# Designing a nanobody against an Ignicoccus protein

The target is the Nitrosopumilus output domain-containing protein from Ignicoccus.

Target sequence, possibly a single domain: MPKYPDFLRQVFNVVIAEHQNEIGSRLASDLRRMVWTAESKFKFNSFEVEDPREGLKKYFETEFAEVLKLLKPYKNVVEDLIEKVEEYYGKELAEILREKYKKIVSKEN

Starting nanobody, numbered sequentially rather than by an antibody scheme: QVQLQESGGGLVQAGGSLRLSCAVSGITFSELQLYWYRQAPGKQRELVAIIYTDGSTKYADSAKGRFTISRDNTKNTVYLQMDNLKPEDTAVYYCNASNPYGSYWGQGTQVTVSS

A model of the two together, with the target as the first chain:
């Protein structure tokens, strides 16, 4: 069975589908493709990481960060994703994602 | 509705070769990114090779120089050519396909390399 990144992408795709009317079909499609690409890069880059939780932390800080940059104006979408990450992966990983998003948003200010 | 069927596994002597095939149906094959994974007894599943939609490839270090992933979009089939096989290549090999919307797995095919 796939490990954390595959399940996270499924969760993300559900969140994007729920918000598609708000963000529009073009951005939704672009986000799905970007997460798909990020997952592929992460899978090869994570061969050396044996702890799935450390792997997801690194993923949130690297490949997935580019997805979060596109979501800067869509705080409600990111909050829904964080809520689902907390539900499925626990509070620690949800807070790592929240802190990464905060940093991304604050860089424009 | 999406089906991945692996074939080509079996018992082979060290130094030998096998070609695995994975036939894909129920989805647009040309839009898929395709993977081979393997899992040895008592170990975690590991990625062996990727072939992208544009035909470019990447390999795990353990596979480089010995294994070749390829795809035939006219036959909706991805292949893993495994040359110079070693006992440590013994594993169940899994075909995996993905697109932006999902990820799909085969049931696996056993490869056993005897010394």

All structures and binding effects here are computed estimates that only experiments could confirm.

## The binder's loops around target Trp36 and Arg9

Problem: Binder Tyr35 hydrogen-bonds to target Ser40, and binder Ser98 to target Trp36. Gain, loss or no change from swapping Tyr35 to Arg and Ser98 to Leu?

Solution: A large predicted loss, so the starting design remains the incumbent, the best so far. No reliable pose emerges. Losing either hydrogen bond could be responsible.

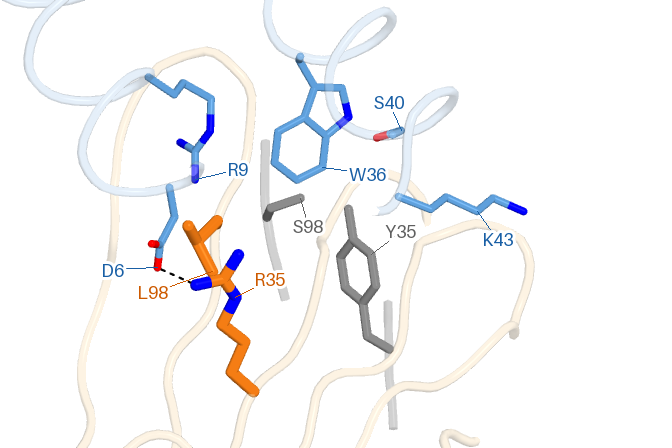
Tyr35 to Arg and Ser98 to Leu, with old side chains gray, new ones orange, and target residues, including Trp36 and Ser40, blue. Only one of the repeated predictions is pictured each time, with dashes for its possible hydrogen bonds; a bond that most other predictions lack is treated as absent in the text.

Problem: Binder Lys58 rests against target Phe44, while binder Ser98 bonds to target Trp36. Hypothetically, would Lys58 to Gly with Ser98 to Asn make binding worse or better?

Solution: Far worse, by prediction, and the candidate's placement is uncertain. Glycine removes a packing side chain and asparagine may not fit where serine does, but their effects cannot be separated.

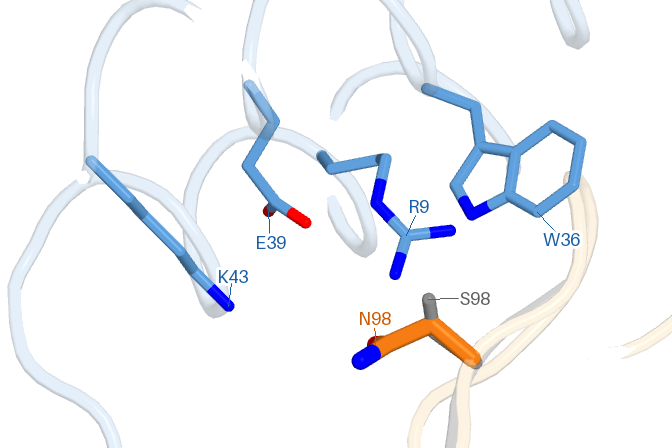
Ser98 to Asn, overlaid on the earlier pose, near target Arg9 and Trp36.

Problem: Binder Ser98 bonds to target Trp36, and binder Ser103 grazes target Asp6 and Arg9. May I ask whether Ser98 to Asn with Ser103 to Ala is bad news for binding?

Solution: Yes, predicted binding falls sharply, with no dependable pose. Every candidate so far replaces Ser98, which suggests that its small hydroxyl side chain matters, though none changes it alone.

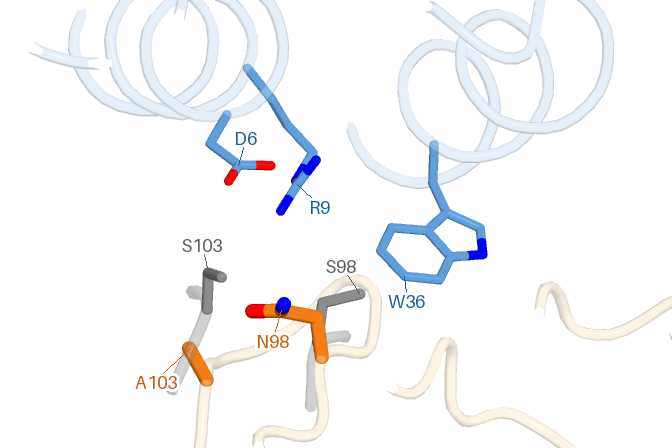
Ser98 to Asn and Ser103 to Ala near target Asp6, Arg9 and Trp36.

Problem: Binder Gln33 lies against target Trp36 and hydrogen-bonds to target Ser40. Gain, loss or no change from Gln33 to Ser?

Solution: A predicted loss. The new contacts are uncertain, but serine is probably too short to cover the tryptophan ring.

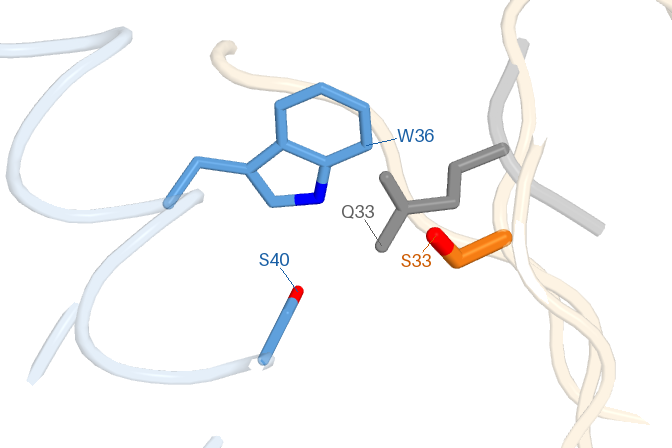
Gln33 to Ser beside target Trp36 and Ser40.

Problem: Binder Ile50 and Lys58 contact target Phe44, and the backbone of binder Asn99 hydrogen-bonds to target Arg9. Would Ile50 to Tyr, Lys58 to Glu and Asn99 to Val together make binding worse or better?

Solution: Far worse in the prediction, which yields no trustworthy pose. Added bulk, reversed charge or an altered loop shape could each contribute.

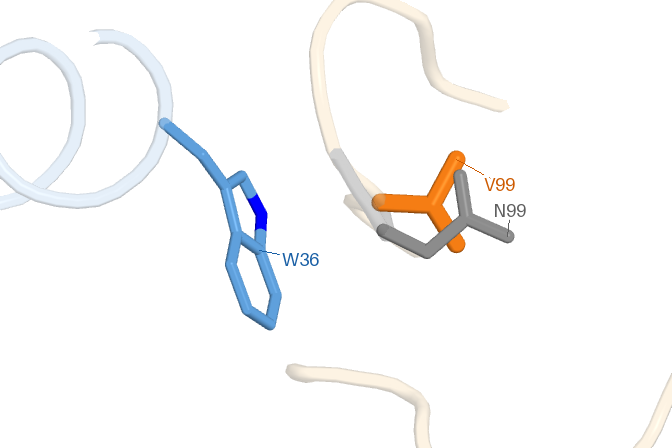
Asn99 to Val, overlaid on the earlier pose, beside target Trp36.

Problem: Binder Pro100, in the CDR3 loop, nestles against target Arg32, Arg33 and Trp36, and its backbone hydrogen-bonds to target Arg9 and Asn13. Is Pro100 to Gln bad news?

Solution: Yes, binding is expected to weaken, and the pose is unsettled. Proline's ring likely supplies compact packing while holding the backbone in shape for those bonds.

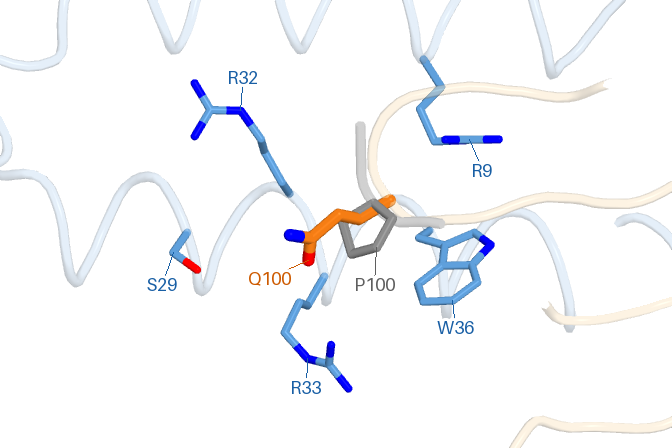
Pro100 to Gln among target Arg9, Arg32, Arg33 and Trp36.

Problem: Binder Pro100 holds those same contacts, while binder Ser103 skims target Asp6 and Arg9. Gain, loss or no change from Pro100 to Thr with Ser103 to Gln?

Solution: A large computed loss, without a convincing pose. Removing the proline ring is a plausible cause, though the longer side chain at 103 may add to it.

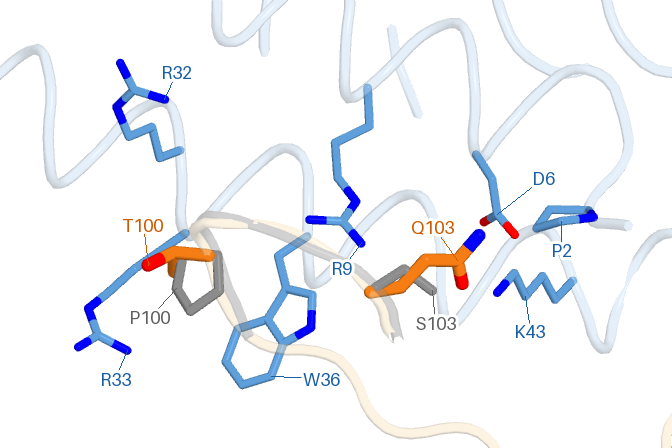
Pro100 to Thr and Ser103 to Gln, overlaid on the earlier pose, near target Asp6, Arg9, Arg33 and Trp36.

## CDR2 and the target's aromatic surface

Problem: Binder Ser56 has no steady target contact, and binder Tyr59 only brushes target Phe44. Hypothetically, would Ser56 to Ile with Tyr59 to Gly make binding worse or better?

Solution: Better, as modelled, and this candidate becomes the incumbent. Ile56 lightly touches target Phe44, and Gly59 grazes target Phe47. A hydrophobic isoleucine may suit this aromatic patch, but such faint contacts do not explain the gain or show which swap supplies it.

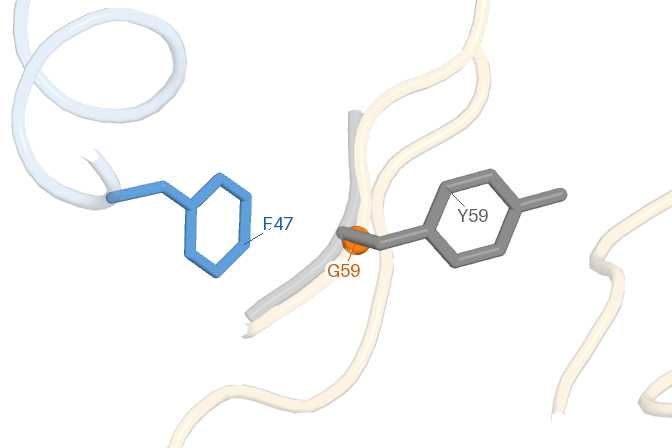
Tyr59 to Gly near target Phe47, with the old binder overlaid on the new pose.

Problem: Binder Thr53 just reaches target Trp36. May I ask whether Thr53 to Arg is bad news for binding?

Solution: No, it is good news for predicted binding, and Arg53 joins the incumbent. It packs against target Trp36, while binder Ile56 now settles onto target Phe44. Arginine's long chain and flat tip suit an aromatic ring, which apparently outweighs the like charge of nearby target Arg33.

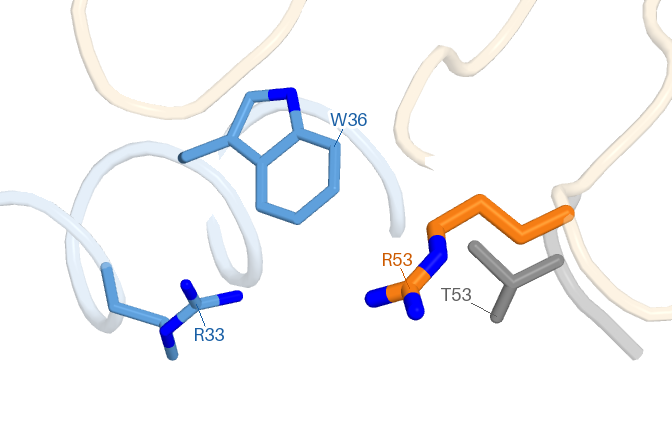
Thr53 to Arg beside target Arg33 and Trp36.

Problem: Binder Lys58 now lies against target Phe44 and Phe47 and hydrogen-bonds to the backbone of that Phe44. Gain, loss or no change from Lys58 to Ala?

Solution: A predicted loss. Alanine still touches both rings, but the hydrogen bond disappears, and binder Ile50 and Ile56 lose their packing against target Phe44. Lysine probably helps seat this whole stretch of the binder.

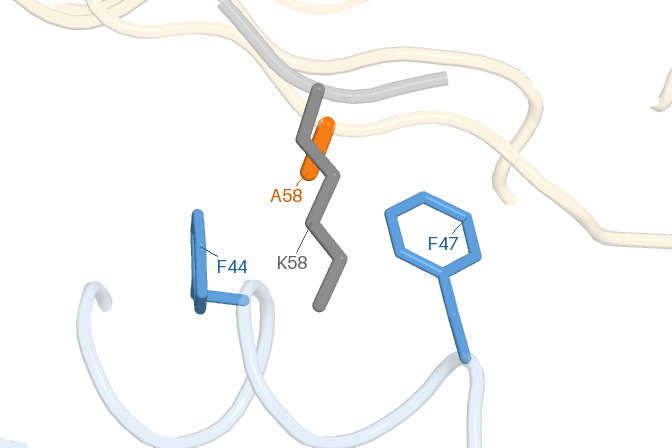
Lys58 to Ala beside target Phe44 and Phe47.

## Contacts near target Lys43 and Arg9

Problem: In the incumbent, binder Tyr35 leans on target Lys43. Would Tyr35 to Phe make binding worse or better?

Solution: Far worse, by prediction. Phenylalanine keeps the same packing, so the contacts do not explain the drop. The missing hydroxyl may have a polar role, since Tyr35 bonds to target Ser40 in the starting design, although the incumbent shows no such bond.

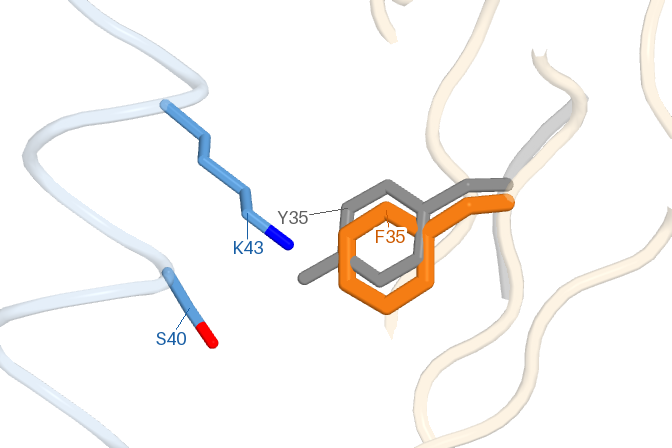
Tyr35 to Phe beside target Ser40 and Lys43.

Problem: Binder Gly59 grazes target Phe47, and the backbone of binder Gly102 hydrogen-bonds to target Arg9. Is Gly59 to Arg with Gly102 to Ser bad news?

Solution: Yes, modelled binding weakens. Both contacts survive and so offer no explanation. Either position may benefit from glycine's backbone freedom.

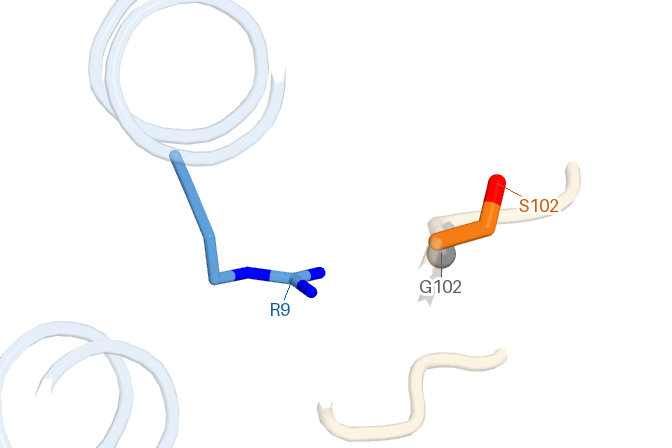
Gly102 to Ser beside target Arg9.

Problem: Binder Pro100 sits against target Arg32, Arg33 and Trp36, with a backbone bond to target Arg9. Gain, loss or no change from Pro100 to Gly?

Solution: A large predicted loss, and the binder cannot be placed reliably. Glycine gives up both the ring's surface and its stiffness, supporting the idea that the loop depends on them.

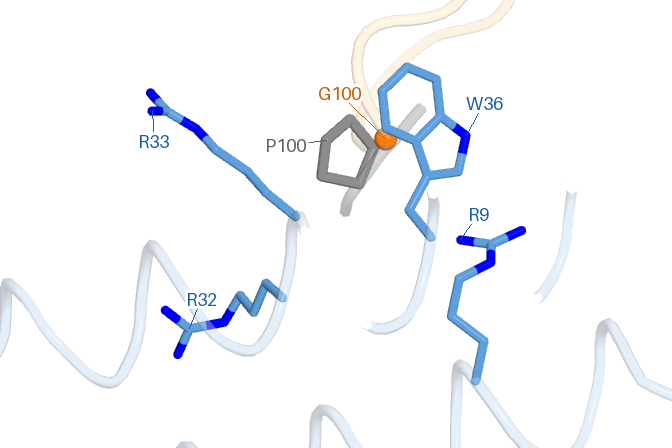
Pro100 to Gly among target Arg9, Arg32, Arg33 and Trp36.

Problem: Binder Ser103 makes only glancing contact with target Asp6 and Arg9. Hypothetically, would Ser103 to Trp make binding worse or better?

Solution: Far worse, as computed. Yet tryptophan packs against target Asp6, Arg9 and Gln10, and binder Tyr35 regains its bond to target Ser40. These added contacts leave the loss unexplained, though a bulky ring might crowd this polar patch or shield its charges from water.

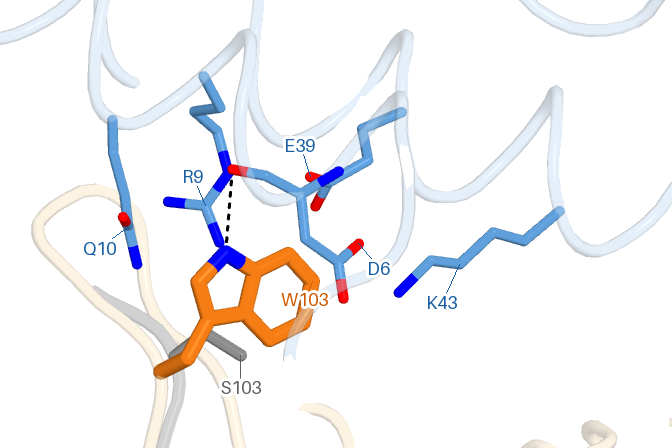
Ser103 to Trp near target Asp6, Arg9 and Gln10.

Problem: Binder Thr57 brushes target Phe44, binder Asn96 brushes target Lys43, and binder Pro100 engages target Arg9, Arg32, Arg33 and Trp36. May I ask whether combining Thr57 to Tyr, Asn96 to Met and Pro100 to Lys is bad news?

Solution: Yes, predicted binding is much weaker, with no clear pose. Replacing proline with a positive charge among the target's arginines is a likely cause, but the other swaps may share the blame.

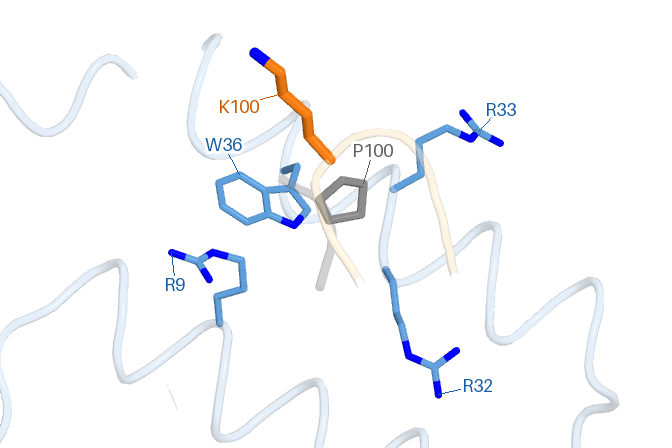
Pro100 to Lys among target Arg9, Arg32, Arg33 and Trp36.

## Binder position 50 and the surrounding loops

Problem: Binder Ile50 packs against target Lys43, Phe44 and Phe47. Gain, loss or no change from Ile50 to Ser?

Solution: A modelled loss. Serine retains only a faint touch on target Phe47, and is probably too small and polar for this hydrophobic surface.

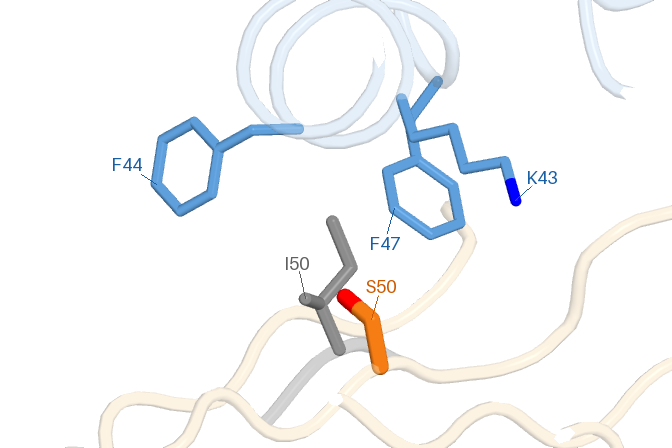
Ile50 to Ser beside target Lys43, Phe44 and Phe47.

Problem: Binder Gln33 rests on target Trp36, and binder Ile50 on target Lys43, Phe44 and Phe47. Binder Tyr52 contacts target Phe44 and hydrogen-bonds to the backbone of target Ser40. Would Gln33 to His, Ile50 to Val and Tyr52 to Glu make binding worse or better?

Solution: Better, by prediction, and all three swaps enter the incumbent. His33 packs against target Trp36, Val50 keeps both target phenylalanines but loses the lysine, and Glu52 keeps target Phe44 without the hydrogen bond. Histidine's ring may suit the tryptophan while valine preserves hydrophobic packing, but the contacts do not clearly explain the gain, and no single swap can take credit.

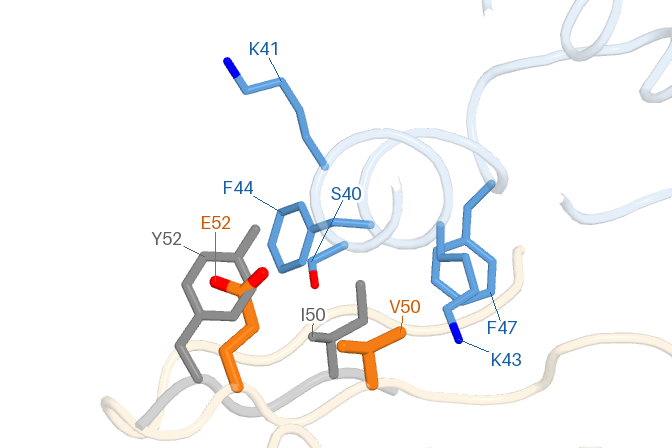
Ile50 to Val and Tyr52 to Glu near target Ser40, Lys43, Phe44 and Phe47.

Problem: Binder Val50 contacts target Phe44 and Phe47. Binder Pro100 rests on target Arg33 and Trp36, with backbone bonds to target Arg9 and Asn13, and binder Gly102 also bonds to that arginine. Are Val50 to Ser, Pro100 to Glu and Gly102 to Gln together bad news?

Solution: Yes, expected binding drops steeply, so the incumbent stands. No credible pose emerges. Lost hydrophobic packing and a disturbed CDR3 shape would fit the earlier single swaps at 50 and 100.

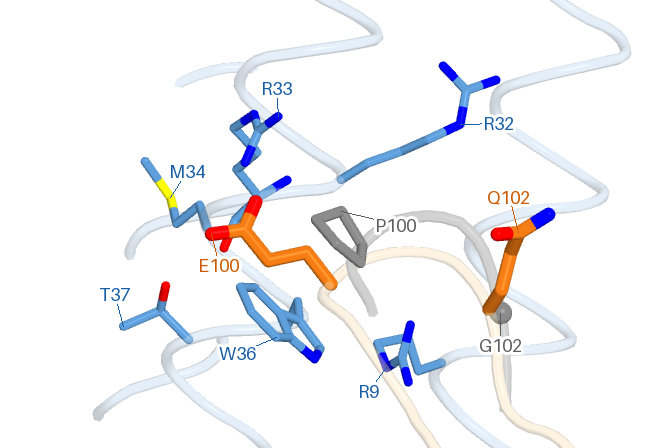
Pro100 to Glu and Gly102 to Gln, overlaid on the earlier pose, near target Arg9, Arg32, Arg33 and Trp36.

## The whole interface

The best design carries Gln33 to His, Ile50 to Val, Tyr52 to Glu, Thr53 to Arg, Ser56 to Ile and Tyr59 to Gly. It is predicted to bind far better than the start, with moderate confidence in the modelled interface.

Final sequence: QVQLQESGGGLVQAGGSLRLSCAVSGITFSELHLYWYRQAPGKQRELVAVIERDGITKGADSAKGRFTISRDNTKNTVYLQMDNLKPEDTAVYYCNASNPYGSYWGQGTQVTVSS

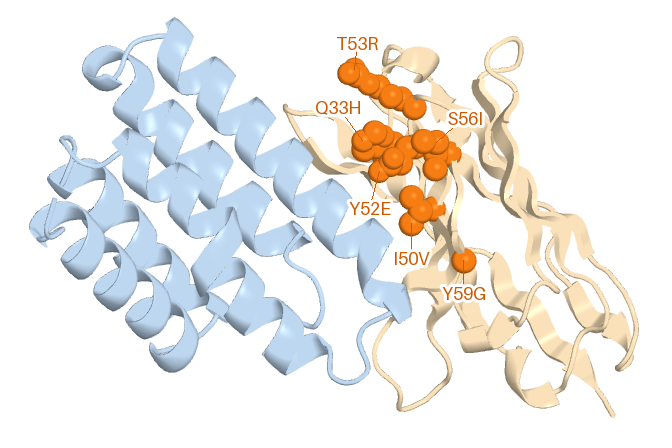
The final complex, with the target pale blue, the binder pale orange and side chains that differ from the start as orange spheres.

The predictions favor a binder that covers the target's aromatic residues. Target Trp36 takes packing from binder His33, Arg53 and Pro100, plus a hydrogen bond from binder Ser98. Side chains with enough reach seem preferred at 33 and 53, although Arg53 is the only improvement isolated by a single swap.

Around target Phe44 and Phe47, they favor a branched hydrophobic residue at binder position 50 and lysine at 58, which in the final model also forms a salt bridge with target Glu48. Binder Glu52, Ile56 and Ala60 add packing there. Binder Tyr35 is best kept with its hydroxyl, alongside the untested framework residues Tyr37 and Leu47, which contact target Tyr4 and Lys43.

In CDR3, they favor keeping Ser98, Pro100 and Gly102, with the backbone of binder residues 99, 100 and 102 bonding to target Arg9. The swaps to avoid, on these predictions, are any that remove Pro100, serine at 33 or 50, alanine at 58, phenylalanine at 35, and tryptophan at 103, even though it adds contacts.